# Designing a nanobody against a Bola-like protein from Basidiomycota

Target sequence: MSDSAAASGSGSITASIKHKLTSSLQPTKLEVRNDSAKHAHHAAMVAQGGGSGETHFFVEITSPAFEGKTQIARHRQINTLLSDEFDRGLHALSIRARTPAEQAKAEAAAVP

Starting nanobody, numbered sequentially rather than by an antibody scheme: QVQLQESGGGLVQAGGSLRLSCAASGHTFSLAVMGWFRQAPGKEREFVGAIKLFDDRTSYADSVKDRFTISRDNAKNTVYLEMNNLKPEDTAVYYCAATEALLREPRLESDYNYWGQGTQVTVSS

A model of the two together, with the target as the first chain:
Amino acid sequence: MSDSAAASGSGSITASIKHKLTSSLQPTKLEVRNDSAKHAHHAAMVAQGGGSGETHFFVEITSPAFEGKTQIARHRQINTLLSDEFDRGLHALSIRARTPAEQAKAEAAAVP
Amino acid sequence: QVQLQESGGGLVQAGGSLRLSCAASGHTFSLAVMGWFRQAPGKEREFVGAIKLFDDRTSYADSVKDRFTISRDNAKNTVYLEMNNLKPEDTAVYYCAATEALLREPRLESDYNYWGQGTQVTVSS
């Protein structure tokens, strides 16, 4: 079994992000994409203790918990929820955070 | 999708002060970090400072700490760089940069997606 498979099986930042966002925000849509391959040349990321290959993520999340909150408040909430992951090597997190109503509007606009 | 426009550059004597502005337009509500970088002739572009838009936390390069201050005006989607006690070594083209990503450390230029055209600051001795 390869070292990468063993590293991804327990304590992975991907799994931790999914778990925390699901349990705290109870989303109706959640996609967590690992974009770290685009940034593999950042050797300094290893020094942060975050295991190779889990430094850059994109998260798309739809949750009723965002109702009444500005984008800034949503980003603050997610940053606070994931503070341990930032300490463990998460370097950059891109977020699309929508309410269910905002998501439905975006999906209606995307239909050709 | 986001456009950045710097202003406020110019010539100033050593010891003087200058305030740069960066106006953001487009899908600005998605921005998470805005920062300032500078490039002196013949040198690599270097980090000056940044502000995290969700909590207003600021970070600065050691060479400008205690002399430069970053602030913002949410109503105008504008970030400012107030530069005090300017020195000839502060002479550079100053660039505004922004990203939609939450960053652990906002110092790496490769993490910024949007860039302004730059504004020249010249500090005479």
């Amino acid at each position: 079994m390869s070292d990468s498979a063993a590293a991804s099986g327990s304590g992975s930042i991907t799994a931790s992000i999914k778990h925390k966002l699901t349990s705290s925000l109870q989303p109706t849509k959640l996609e967590v994409r690992n974009d770290s391959a685009k940034h593999a040349h950042h050797a300094a990321m290893v020094a942060q203790g975050g295991g190779s290959g889990e430094t850059h993520f994109f998260v798309e999340i739809t949750s009723p918990a965002f109702e009444g909150k500005t984008q800034i408040a949503r980003h603050r909430q997610i940053n606070t929820l994931l503070s341990d992951e930032f300490d463990r090597g998460l370097h950059a997190l891109s977020i699309r955070a929508r309410t269910p109503a905002e998501q439905a509007k975006a999906e209606a606009a995307a239909v050709p | 999708q986001v456009q950045l426009q710097e202003s406020g550059g110019g010539l100033v004597q050593a010891g003087g002060s200058l305030r740069l502005s960066c106006a953001a337009s487009g899908h600005t509500f998605s921005l998470a970090v805005m920062g300032w970088f500078r490039q002196a002739p013949g040198k690599e572009r270097e980090f000056v400072g940044a502000i995290k838009l969700f909590d207003d936390r600021t970070s600065y390069a050691d060479s400008v700490k205690d002399r430069f201050t970053i602030s913002r005006d949410n109503a105008k989607n504008t970030v400012y760089l107030e530069m005090n006690n300017l020195k000839p070594e502060d002479t550079a083209v100053y660039y505004c940069a922004a990203t939609e990503a939450l960053l652990r450390e906002p110092r790496l230029e490769s993490d910024y997606n949007y860039w302004g055209q730059g504004t020249q600051v010249t500090v005479s001795s």

All structures and changes in binding described here are computed predictions, not measurements.

## Trial 1

Q: What does F54→Q + L102→G + D111→L do to the starting binder?

A: Predicted affinity falls, so the starting design remains the baseline. In it, CDR2's F54 rests against target R76 and N79. In CDR3, L102 nestles among target H75, N79, L93 and I95, and D111 hydrogen-bonds to target H91. The variant cannot be placed reliably, and any of these three side-chain changes could be responsible.

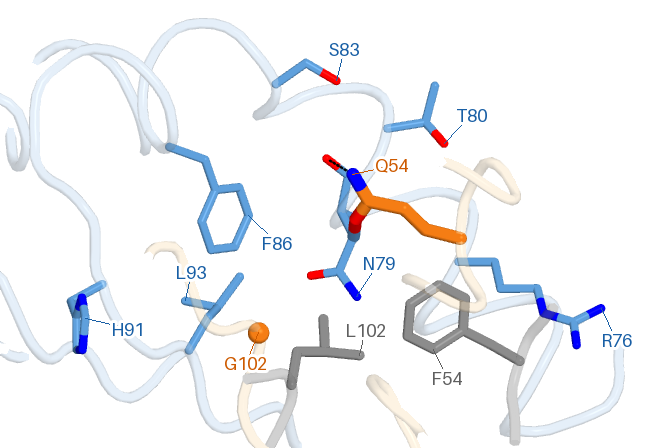
L102→G and F54→Q near target R76, N79 and L93, with old side chains gray, new ones orange and target residues blue. These views use one predicted model apiece and draw its polar contacts as dashes; only those that persist from model to model count as bonds in the text.

## Trial 2

Q: How does K52→I, in CDR2, fare?

A: Predicted affinity rises sharply, and this becomes the baseline. Neither lysine nor isoleucine touches the target consistently, so contacts do not explain the gain. Isoleucine might help shape the loop carrying F54.

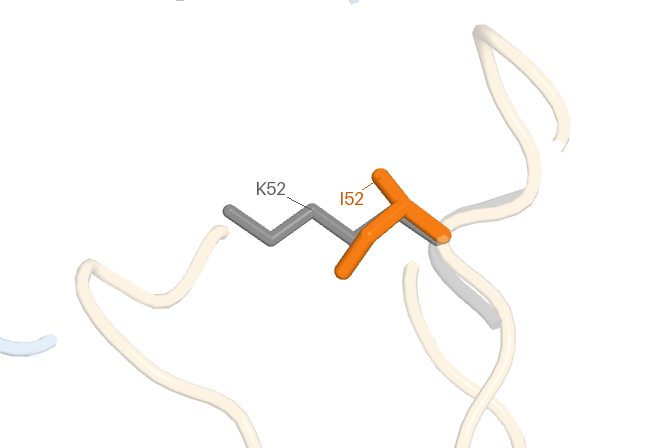
K52→I, with no target residue close enough to be drawn.

## Trial 3

Q: What follows from D111→N in CDR3?

A: The modelled interface deteriorates greatly, and D111 stays. Aspartate hydrogen-bonds to target H91, whereas the asparagine variant has no dependable binding position. The two side chains are similar in size, which suggests that the negative charge, or the carboxylate's way of accepting hydrogen bonds, matters.

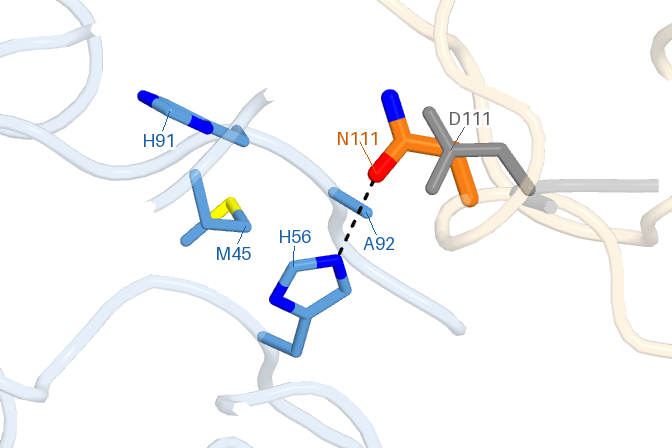
D111→N near target H56, H91 and A92.

## Trial 4

Q: What about two tyrosines in CDR3, A101→Y + L102→Y?

A: Predicted affinity falls steeply, so neither is kept. Binder A101 lies against target S94, while L102 sits between a target helix and strand, making a backbone hydrogen bond with L93. The variant's placement is uncertain. Either ring might crowd this close approach.

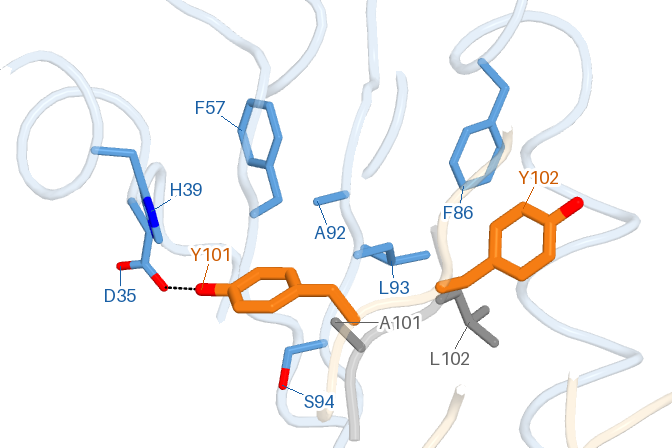
L102→Y and A101→Y near target F86, L93 and S94.

## Trial 5

Q: How does the binder respond to S30→L + E105→N?

A: The modelled interface deteriorates markedly, and the baseline stands. CDR1's S30 only grazes target H75, and CDR3's E105 only grazes target H91. Such light contacts do not explain why the variant lacks a trustworthy docked position.

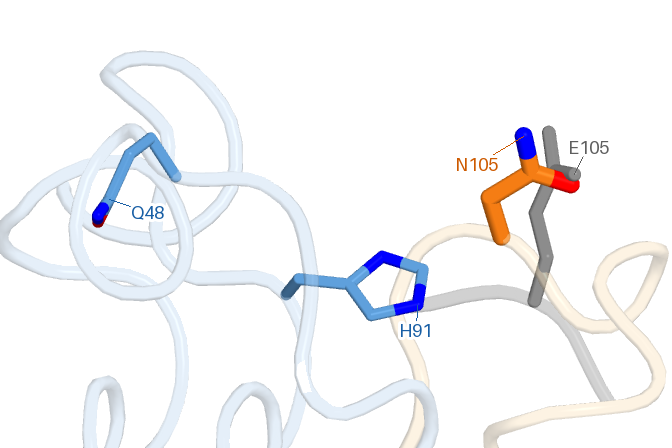
E105→N near target Q48 and H91.

## Trial 6

Q: What does S30→T do?

A: Predicted affinity is essentially unchanged, and S30 is retained. Threonine keeps the hydroxyl, adds a methyl group and brushes target H75 as serine does. Elsewhere, binder D111 gains close contact with target H91, without evident benefit.

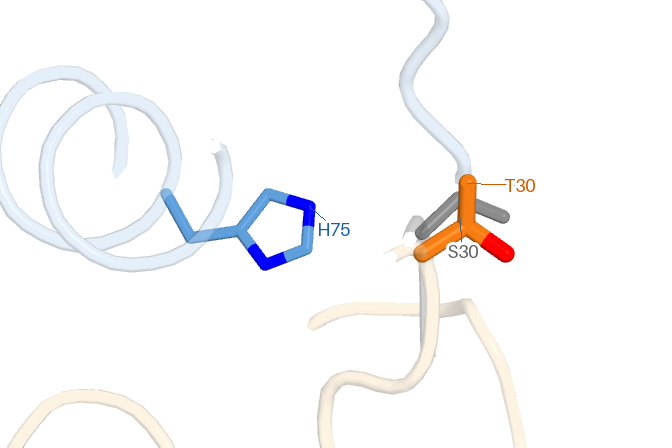
S30→T beside target H75.

## Trial 7

Q: What comes of F29→D + F54→W?

A: There is a large fall in predicted affinity, and both are dropped. In CDR1, D29 presses against target Q71, which F29 only skims. In this baseline, binder F54 contacts target H75, R76 and N79 and hydrogen-bonds to R76 through its backbone. W54 loses that bond and the H75 contact. The bigger ring may fit poorly, though the substitutions are not separated here.

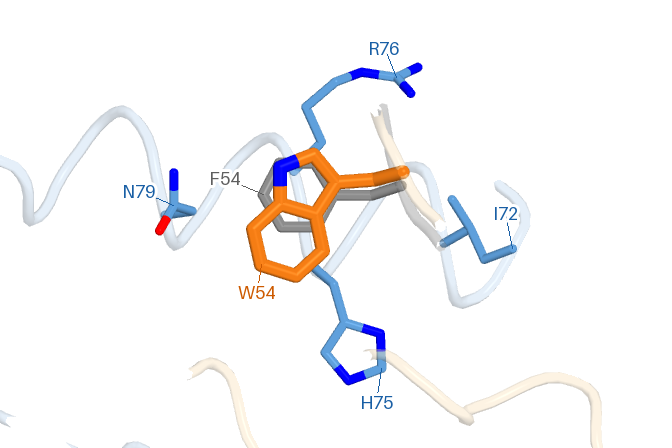
F54→W near target I72, H75, R76 and N79.

## Trial 8

Q: How does F54→N + D111→T compare with the baseline?

A: The modelled interface deteriorates severely, so the pair is discarded. It removes both the ring lying on the target's helix and the carboxylate bonded to target H91, and no reliable complex emerges. Small, neutral, polar side chains plausibly replace neither.

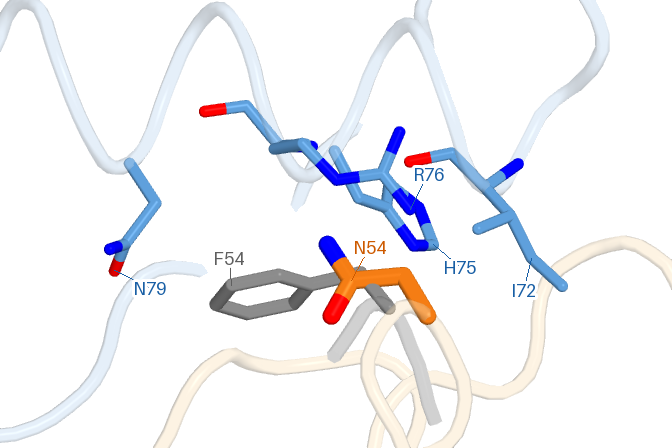
F54→N near target H75, R76 and N79, with the variant laid onto the earlier design's pose.

## Trial 9

Q: What happens with R104→I + L108→G in CDR3?

A: Predicted affinity falls a long way, and the baseline holds. Binder R104 touches target F86 and H91, hydrogen-bonding to the F86 backbone and, through its own backbone, to that of H91. Binder L108 also leans on H91. The variant's position is unresolved. Isoleucine's side chain cannot hydrogen-bond, and glycine may loosen the loop.

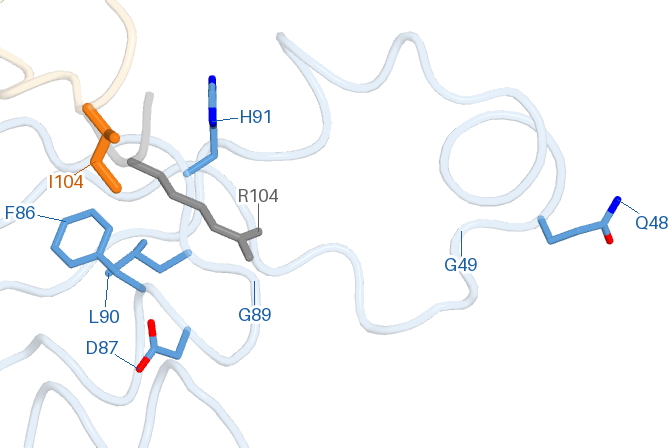
R104→I near target F86, L90 and H91.

## Trial 10

Q: What is the effect of F29→E + A101→L + R104→S?

A: The modelled interface improves, and all three enter the baseline. Binder E29 lightly touches target I72 as well as Q71, and L101 lies against target S94 as alanine did. S104 gives up arginine's contacts with target F86 but keeps the packing and backbone bond with H91, and adds another hydrogen bond to it. A short hydroxyl side chain may suit this histidine, though no substitution can be credited individually.

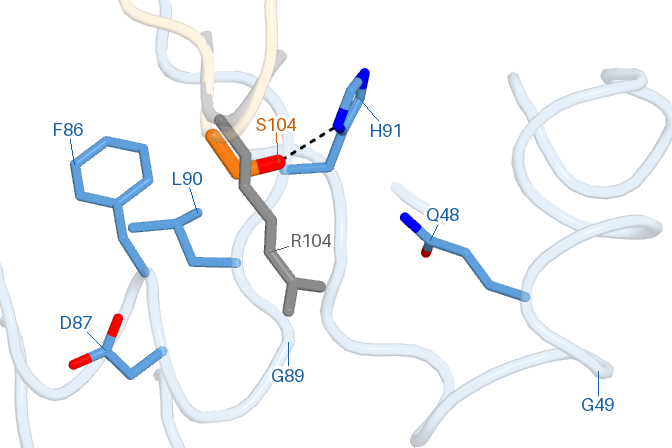
R104→S near target F86, L90 and H91.

## Trial 11

Q: Where does L102→Q + L108→I lead?

A: Predicted affinity falls heavily, and both leucines stay. Binder L108 now rests on target A44, while L102 still contacts target H75, N79, L93 and I95. The variant cannot be docked with confidence. A polar amide may be ill suited to the greasy L93 and I95, although I108 could also contribute.

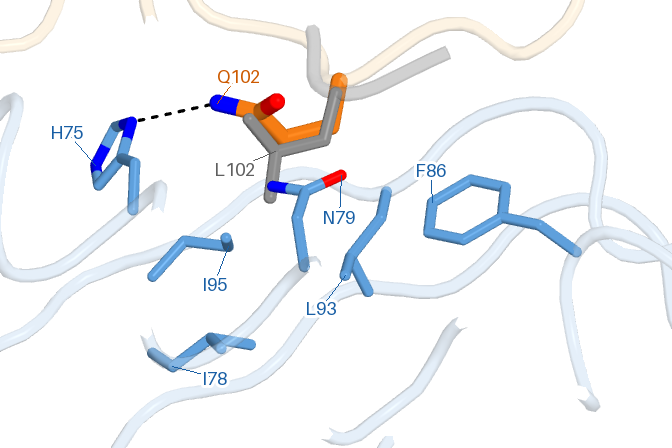
L102→Q near target H75, N79, L93 and I95.

## Trial 12

Q: What does S30→M + D111→W bring?

A: It brings a large deterioration in the modelled interface and is not adopted. Binder S30 skims target Q71 and H75, while D111 both touches and hydrogen-bonds to target H91. The variant's binding position is unclear. Losing the carboxylate is a plausible cause, given trial 3, but methionine may play a part.

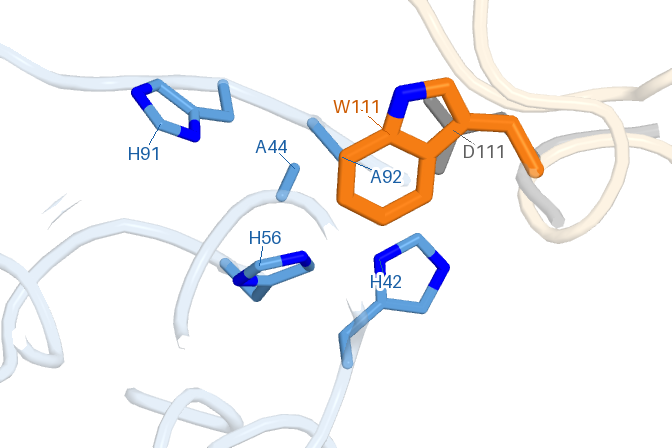
D111→W near target H42, H56 and H91.

## Trial 13

Q: How does L101→R + L108→Q turn out?

A: Predicted affinity holds about level, so the baseline is unchanged. Binder R101 trades leucine's firm contact with target S94 for glancing ones with H39, A92, L93 and S94. Q108 rests on target A44 as leucine does. Both positions seem to tolerate polar side chains, unless opposing effects cancel.

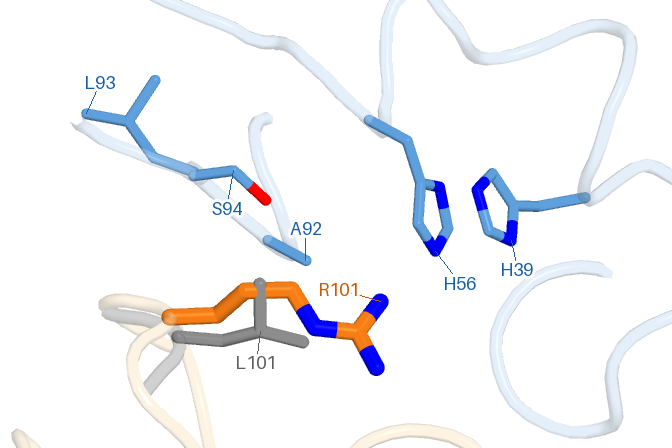
L101→R near target H39, A92, L93 and S94.

## Trial 14

Q: What does F54→W do on its own?

A: Predicted affinity falls sharply, and F54 stays. Tryptophan keeps the contacts with target H75, R76 and N79, including the backbone hydrogen bond to R76, so these do not explain the loss. Its fused rings may be too bulky or awkwardly shaped, which would also fit trial 7.

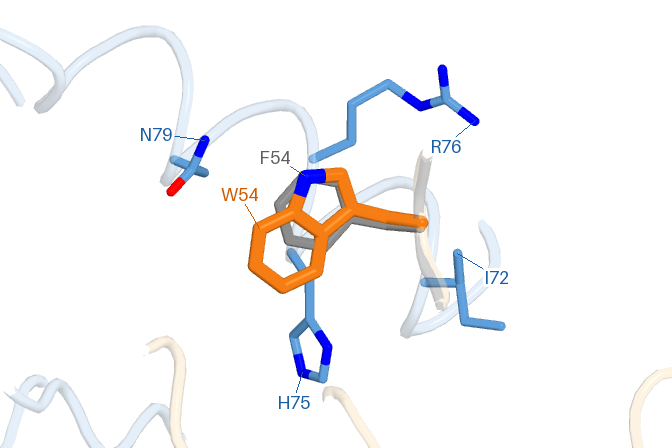
F54→W beside target H75, R76 and N79.

## Trial 15

Q: What results from F54→Y + L108→S?

A: Predicted affinity rises, and the pair joins the baseline. Binder Y54 preserves phenylalanine's contacts with target H75, R76 and N79 and its backbone bond to R76. S108 loses leucine's contact with target A44 and has no steady partner. Tyrosine's hydroxyl may suit the polar helix face, or serine may be more comfortable in solvent, but the contacts do not show which helps.

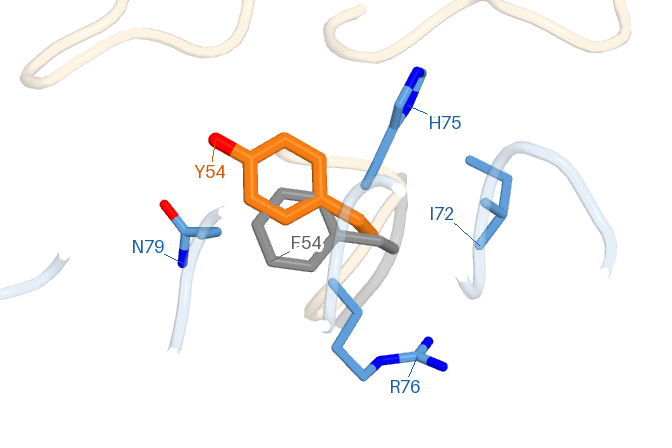
F54→Y beside target H75, R76 and N79.

## Trial 16

Q: What is the outcome of L102→F + E105→H?

A: The modelled interface deteriorates substantially, and neither is carried forward. In the baseline, L102 occupies its site by target L93 and I95, and E105 lies against target H91. No dependable placement is found for the variant. Phenylalanine is hydrophobic but may be the wrong shape, and histidine removes a negative charge beside H91.

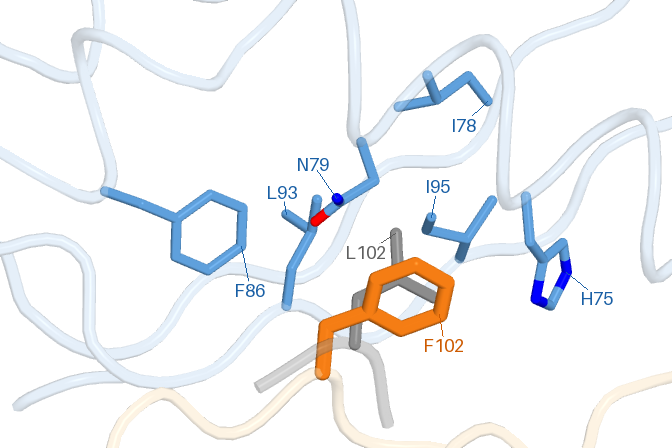
L102→F near target H75, N79, L93 and I95.

## What this target wants from a binder

The best design comes from trial 15 and carries F29→E + K52→I + F54→Y + A101→L + R104→S + L108→S. Its interface is modelled with confidence, and its predicted affinity is far above that of the starting design.

Final sequence: QVQLQESGGGLVQAGGSLRLSCAASGHTESLAVMGWFRQAPGKEREFVGAIILYDDRTSYADSVKDRFTISRDNAKNTVYLEMNNLKPEDTAVYYCAATELLLSEPRSESDYNYWGQGTQVTVSS

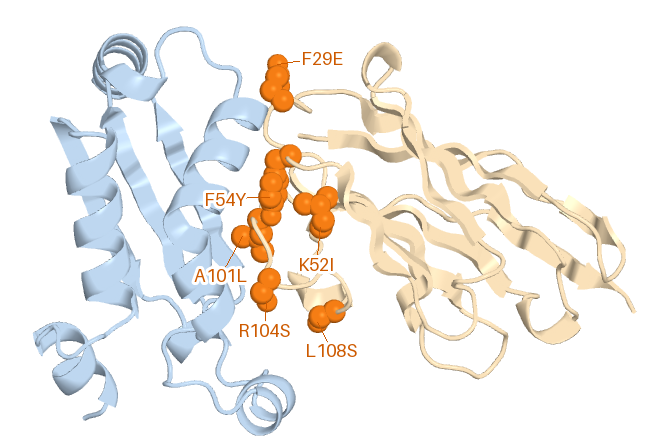
The whole final complex, with the target pale blue, the binder pale orange and side chains that differ from the start as orange spheres.

The predictions favor a CDR3 that follows the target's strand, with binder L101, L102 and L103 against target S94, L93 and A92 respectively. L102 also reaches target H75, N79 and I95, and appears to need a medium-sized aliphatic side chain. Every variant with glycine, glutamine or an aromatic ring there loses predicted affinity, though always alongside other substitutions.

Around target H91, the predictions favor small or acidic polar side chains: binder S104, E105 and especially D111, where even asparagine is costly. Nearby, binder S110 hydrogen-bonds to target H42.

Against the helix bearing target H75, R76 and N79, they favor a single aromatic ring, tyrosine or phenylalanine, at binder position 54. Isoleucine is strongly preferred to lysine at 52, despite making no steady contact. Positions 101 and 108 look more permissive.

The changes the predictions argue most clearly against are tryptophan at 54 and loss of the aspartate at 111, followed by replacement of L102.